User: The target is ferredoxin--NAD(P)(+) reductase (naphthalene dioxygenase/salicylate 5-hydroxylase ferredoxin-specific), from unclassified Planctomycetota.

Target sequence: MPKITFEPTGMSYDVAAGTSYLEFCQDNEVPHDFGCTVGSCGTCRCVVAAAPGAVNEISDDERDTVEMATDFDGARLGCQLVIKGDVSIRPVD

Starting minibinder: SKRKKLLRLMKELKKRFKEKFKIRLEGGHFVIIAKNGETFYVDENNNVEEMKKLREEAESEEAKEIIDEIIEILQ

Model: Every structure here is modeled, so each effect on binding is a prediction rather than a measurement.

User: Would you expect R3→K, K11→V and R24→H to help the binder engage the target?

Model: No, they are predicted to hinder engagement. Originally, binder K11 in helix 1 forms salt bridges with target D64 and E67, while binder R3 and R24 hydrogen-bond to the target backbone at S40 and A69. The variant has no reliable pose, so losing these links is only a possible cause.

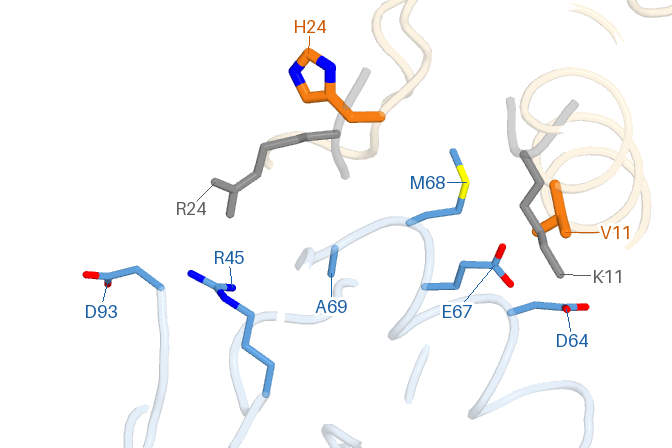
K11→V and R24→H, old side chains gray and new orange, with target R45, D64, E67, M68 and A69 in blue. These views use one predicted model apiece and draw its polar contacts as dashes; a bond that most other predictions lack is treated as absent in the text.

User: Does a design with K4→N, I23→Q and R24→E bind better or worse than the start?

Model: Far worse; predicted binding drops sharply. Binder K4 pairs with target D61, and I23 in strand 1 rests against target M68. Removing that charge and that hydrophobic side chain could both hurt, but the new placement is too uncertain to tell.

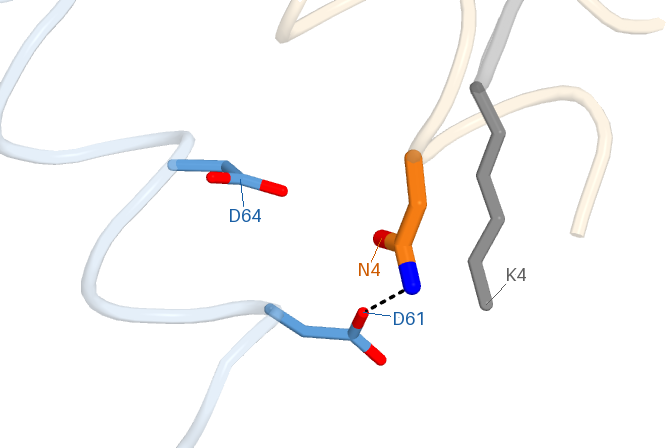
K4→N, with target D61 and D64.

User: Would G28→E, I33→R and I73→V be a step backward?

Model: No, a predicted step forward, and this becomes the best design so far. In a binder loop, E28 packs against target C41, which glycine only grazed, and binder R24 gains packing on target A69. The extra surface may help, though positions 33 and 73 could contribute without steady target contact.

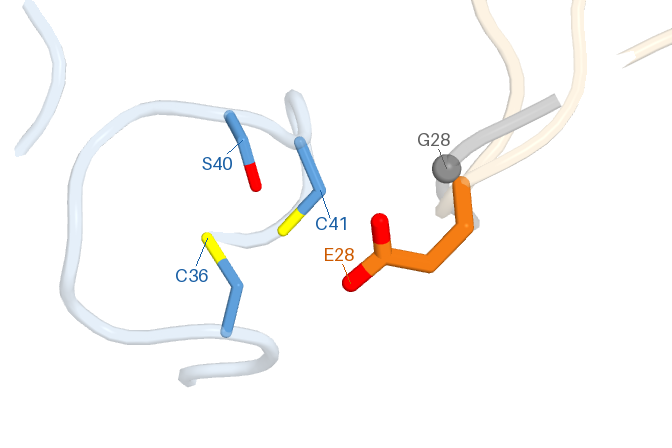
G28→E, with target C36, S40 and C41.

User: Would you expect R24→E, L25→M and E28→V to help that design?

Model: No, engagement is expected to weaken. Binder M25 adds target T65 to its neighbors, but strand 1 loses its hydrogen bonds to the target backbone at M68 and A69, and V28 only brushes target C41. The added packing may not repay those losses.

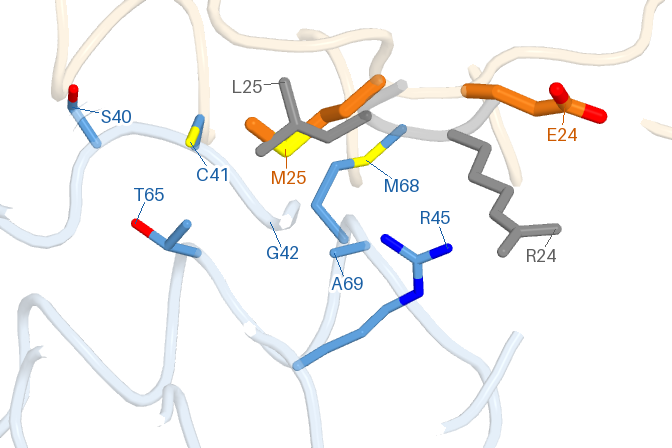
L25→M and R24→E, with target C41, R45, T65, M68 and A69.

User: Does K4→M bind better or worse than the best design so far?

Model: Worse; modeled binding drops. Methionine keeps much of lysine's length but cannot form its salt bridge with target D61, suggesting that the charge matters at this helix 1 position.

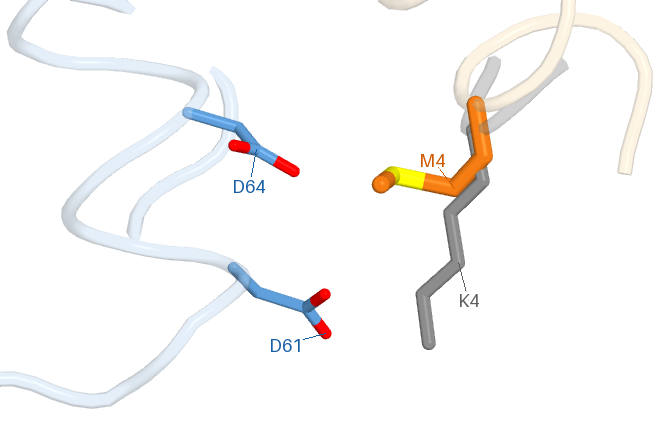
K4→M, with target D61 and D64.

User: Would M10→L be a step backward?

Model: Yes, predicted binding worsens. Either side chain in helix 1 only skims target M68. Binder K11 loses packing on target D64 while binder R3 gains some on target S40, a trade that doesn't clearly explain the result.

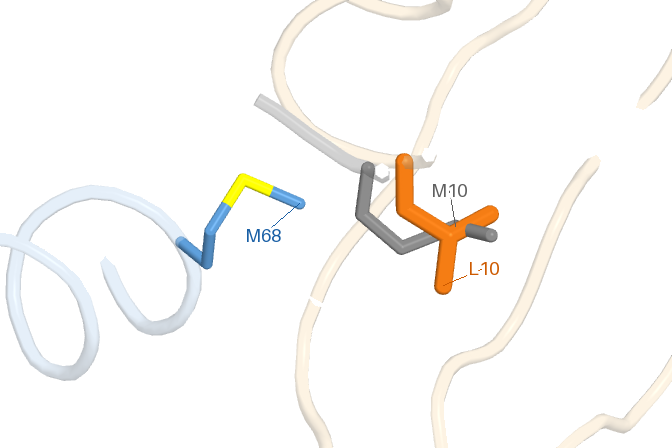
M10→L, with target M68.

User: Should E69→K help the binder engage?

Model: No, predicted engagement is about the same, and the edit is not kept. This helix 3 position has no lasting target contact with either charge, although binder M10 now rests on target M68.

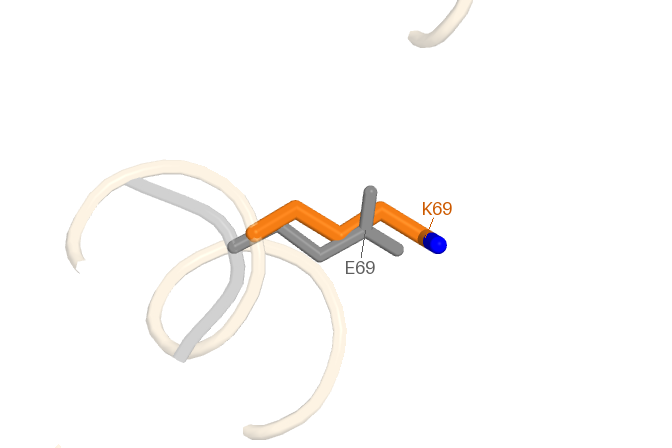
E69→K, with no target residue close enough to draw.

User: Is L7→G better or worse than the best design so far?

Model: Worse; computed binding falls. Binder L7 reaches from helix 1 to target D64, T65 and M68. Glycine gives up that packing, and its flexibility may also loosen the helix.

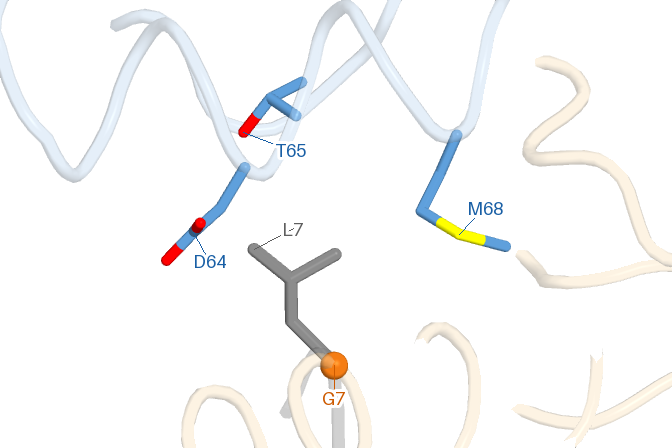
L7→G, with target D64, T65 and M68.

User: Would L7→I set the binder back?

Model: No, it is a predicted advance and is carried forward. I7 retains target D64 but loses T65 and M68, and binder E28 eases off target C41. Meanwhile, binder R3, K4 and M10 gain packing on target S40, D61 and M68, respectively. Isoleucine branches closer to the backbone, which may seat the whole helix better.

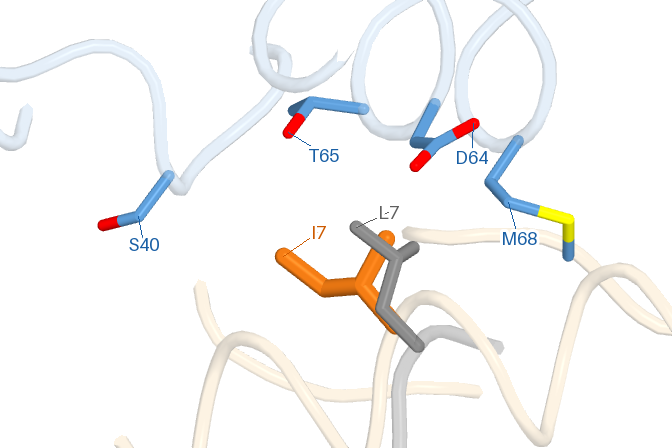
L7→I, with target S40, D64, T65 and M68.

User: Would you expect E38→D, I66→L and I71→L to help?

Model: Yes, they are predicted to help, giving a new best design so far. These positions in strand 3 and helix 3 have no steady target contact before or after, but binder I7 now also reaches target S40. A subtle adjustment of the fold is possible; no single edit can take the credit.

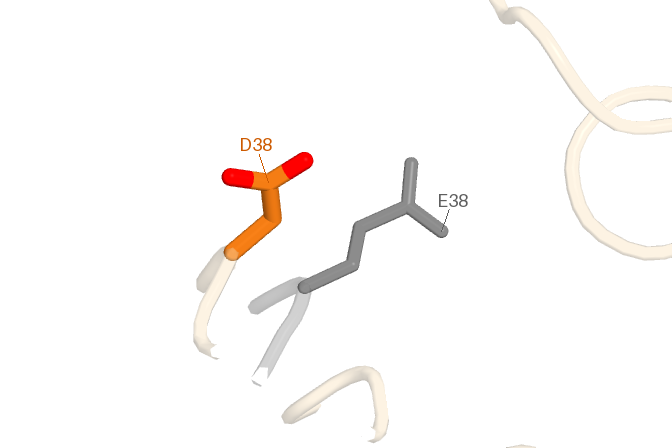
E38→D, with no target residue close enough to draw.

User: I'm deciding whether to order the G27→I variant. Does it bind the target better or worse than the best design so far?

Model: Far worse, by prediction. Both residues lightly touch target C41, G42 and T43, so the contacts don't explain it. This binder loop may need a backbone shape that glycine adopts easily and isoleucine resists.

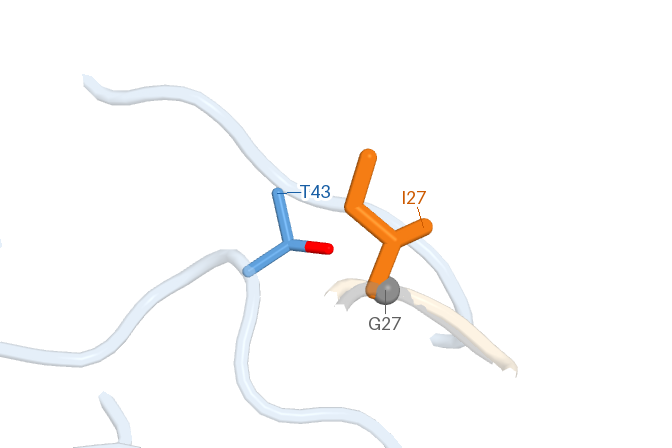
G27→I, with target T43.

User: Would R3→T, K4→N and K11→G be a step backward?

Model: Yes, predicted binding worsens greatly. The edited helix 1 positions lose the hydrogen bond to target S40 and salt bridges to D61, D64 and E67. Binder R8 picks up target D64, apparently too little to replace the positive charges facing this acidic patch.

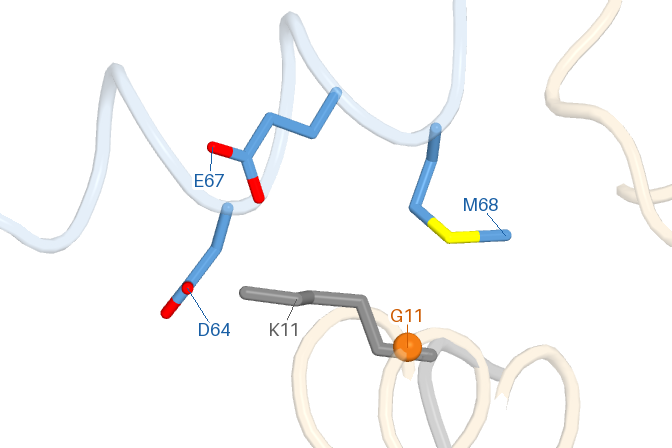
K11→G, with target D64, E67 and M68.

User: Would you expect K11→N, G27→S and F30→V to aid engagement?

Model: No, they are expected to hinder it severely, and no dependable pose emerges. The edits remove the charge facing target D64 and E67, the loop glycine, and the strand 2 ring lying against target M68. Any of these could matter.

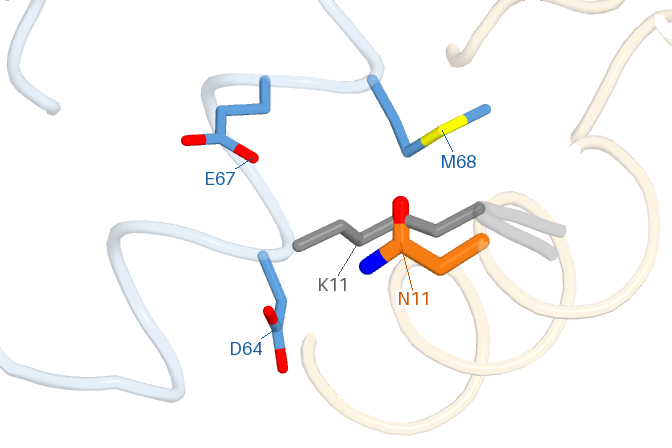
K11→N laid onto the earlier design's pose, with target D64, E67 and M68.

User: How does a design with I7→L, E28→G and R33→I compare with the best design so far?

Model: Predicted binding is far worse. Beforehand, binder I7 sits against target S40 and D64, E28 grazes the target loop around C41, and R33 has no steady contact. The variant cannot be placed confidently. All three edits restore starting residues, suggesting that at least one earlier replacement matters here.

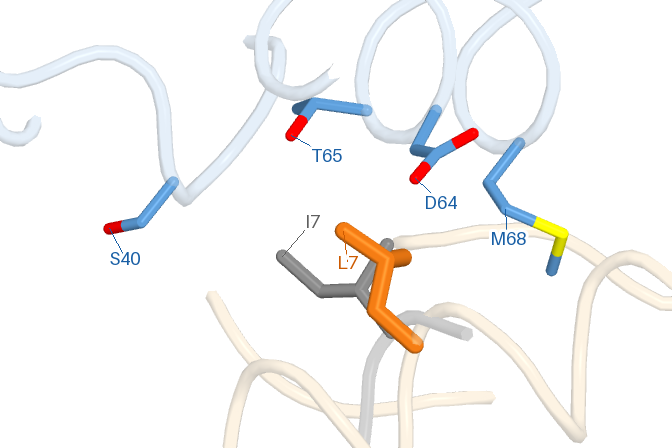
I7→L, with target S40, D64, T65 and M68.

User: Would M10→F, F30→Y and A34→D set the binder back?

Model: Yes, modeled binding falls steeply. Both new rings lie against target M68, but binder R3 loses its hydrogen bond to target S40, and binder K4 and I7 lose packing on target D61 and S40. The added bulk may displace helix 1, or D34 may disturb strand 2.

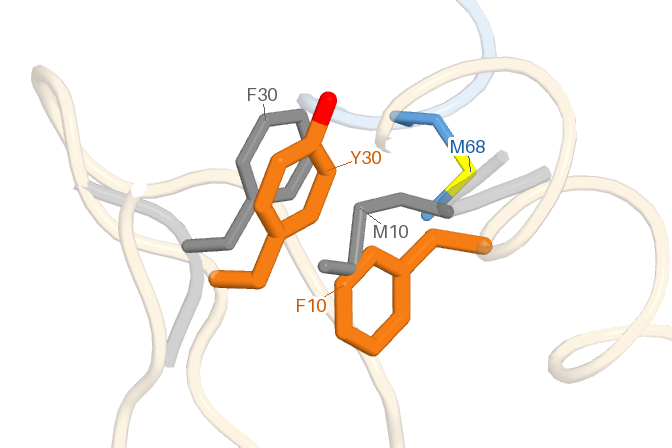
F30→Y and M10→F, with target M68.

User: Should M10→F, E28→K and E44→L help engagement?

Model: No, a large loss is predicted. Binder F10 again settles on target M68, while binder K4, I7 and K11 each lose some packing. Neither K28 nor L44, both in binder loops, holds a target contact. Phenylalanine is a recurring suspect, but it is not isolated.

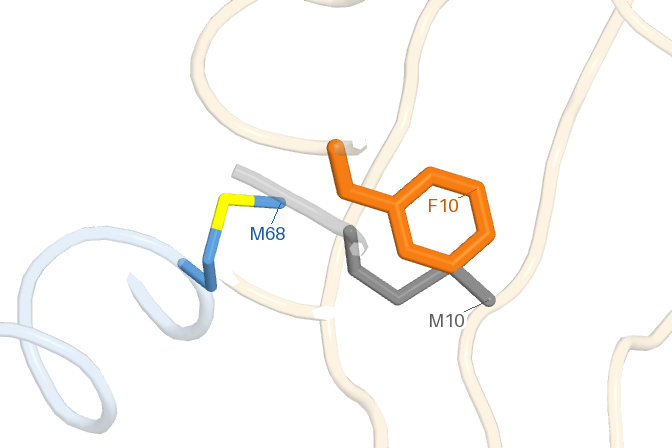
M10→F, with target M68.

User: Is binding better or worse with I7→L, E28→K and F30→Y?

Model: Much worse, as modeled. Binder L7 keeps target D64 but loses S40, K28 only skims target C41, and Y30 stays on target M68. Binder K4 loses packing on target D61, and K11 its salt bridge to target E67, so helix 1 may fit less well.

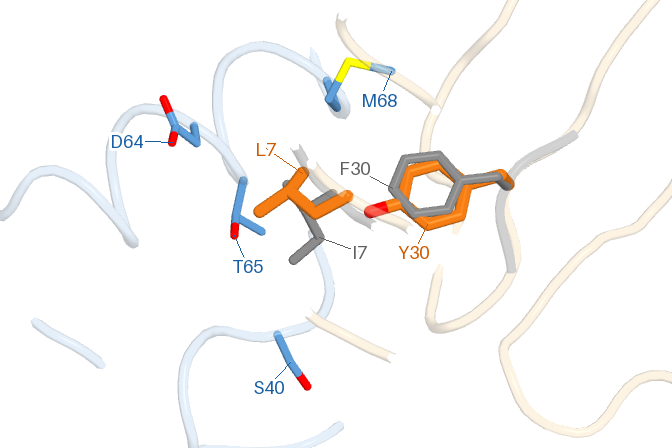
I7→L and F30→Y, with target S40, D64, T65 and M68.

User: Would I7→R, L25→Q and E28→L be a step backward?

Model: Yes, a large predicted one, with no trustworthy pose. Before the edits, binder I7 packs against target S40 and D64, and binder L25 against target C41, M68 and A69, while E28 makes only glancing contact. Long polar side chains at 7 and 25 may suit those sites poorly.

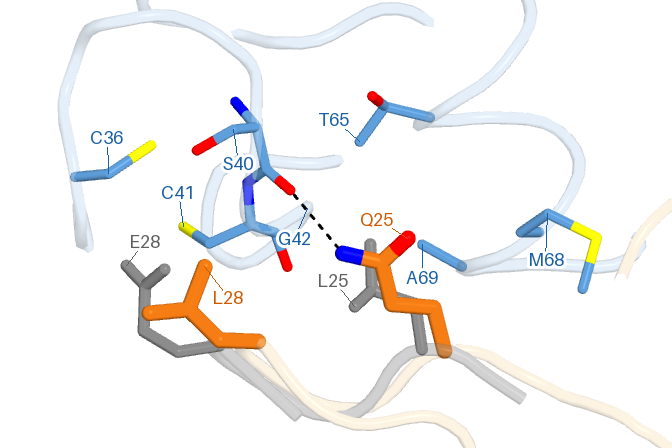
L25→Q and E28→L, with target C36, S40, C41, M68 and A69.

User: Which design is best overall, and what does this target want from a binder?

Model: The best carries L7→I, G28→E, I33→R, E38→D, I66→L, I71→L and I73→V. It is predicted to bind far better than the start, with moderate confidence in its interface.

Final sequence: SKRKKLIRLMKELKKRFKEKFKIRLEGEHFVIRAKNGDTFYVDENNNVEEMKKLREEAESEEAKELIDEILEVLQ

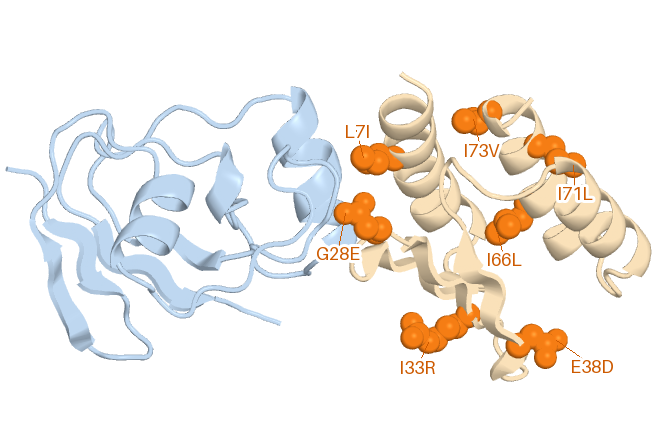
The final complex, target pale blue and binder pale orange, with side chains that differ from the start as orange spheres.

The predictions favor a positive face on binder helix 1: K4 pairs with target D61, K11 with target D64 and E67, and K14 with target D71, while R3 hydrogen-bonds to the target backbone at S40. At binder position 7, isoleucine does better than leucine, and glycine worse.

They also favor hydrophobic side chains around target M68, supplied by binder I23, L25 and F30, with R24 and L25 hydrogen-bonding to the target backbone. These four change only alongside other edits, so their individual needs are less certain.

The predictions argue against removing the helix's interface charges, putting isoleucine in place of binder G27, or replacing M10 with leucine or possibly phenylalanine. Conservative edits away from the interface can help as a group, whereas extra packing on target M68 does not by itself ensure better predicted binding.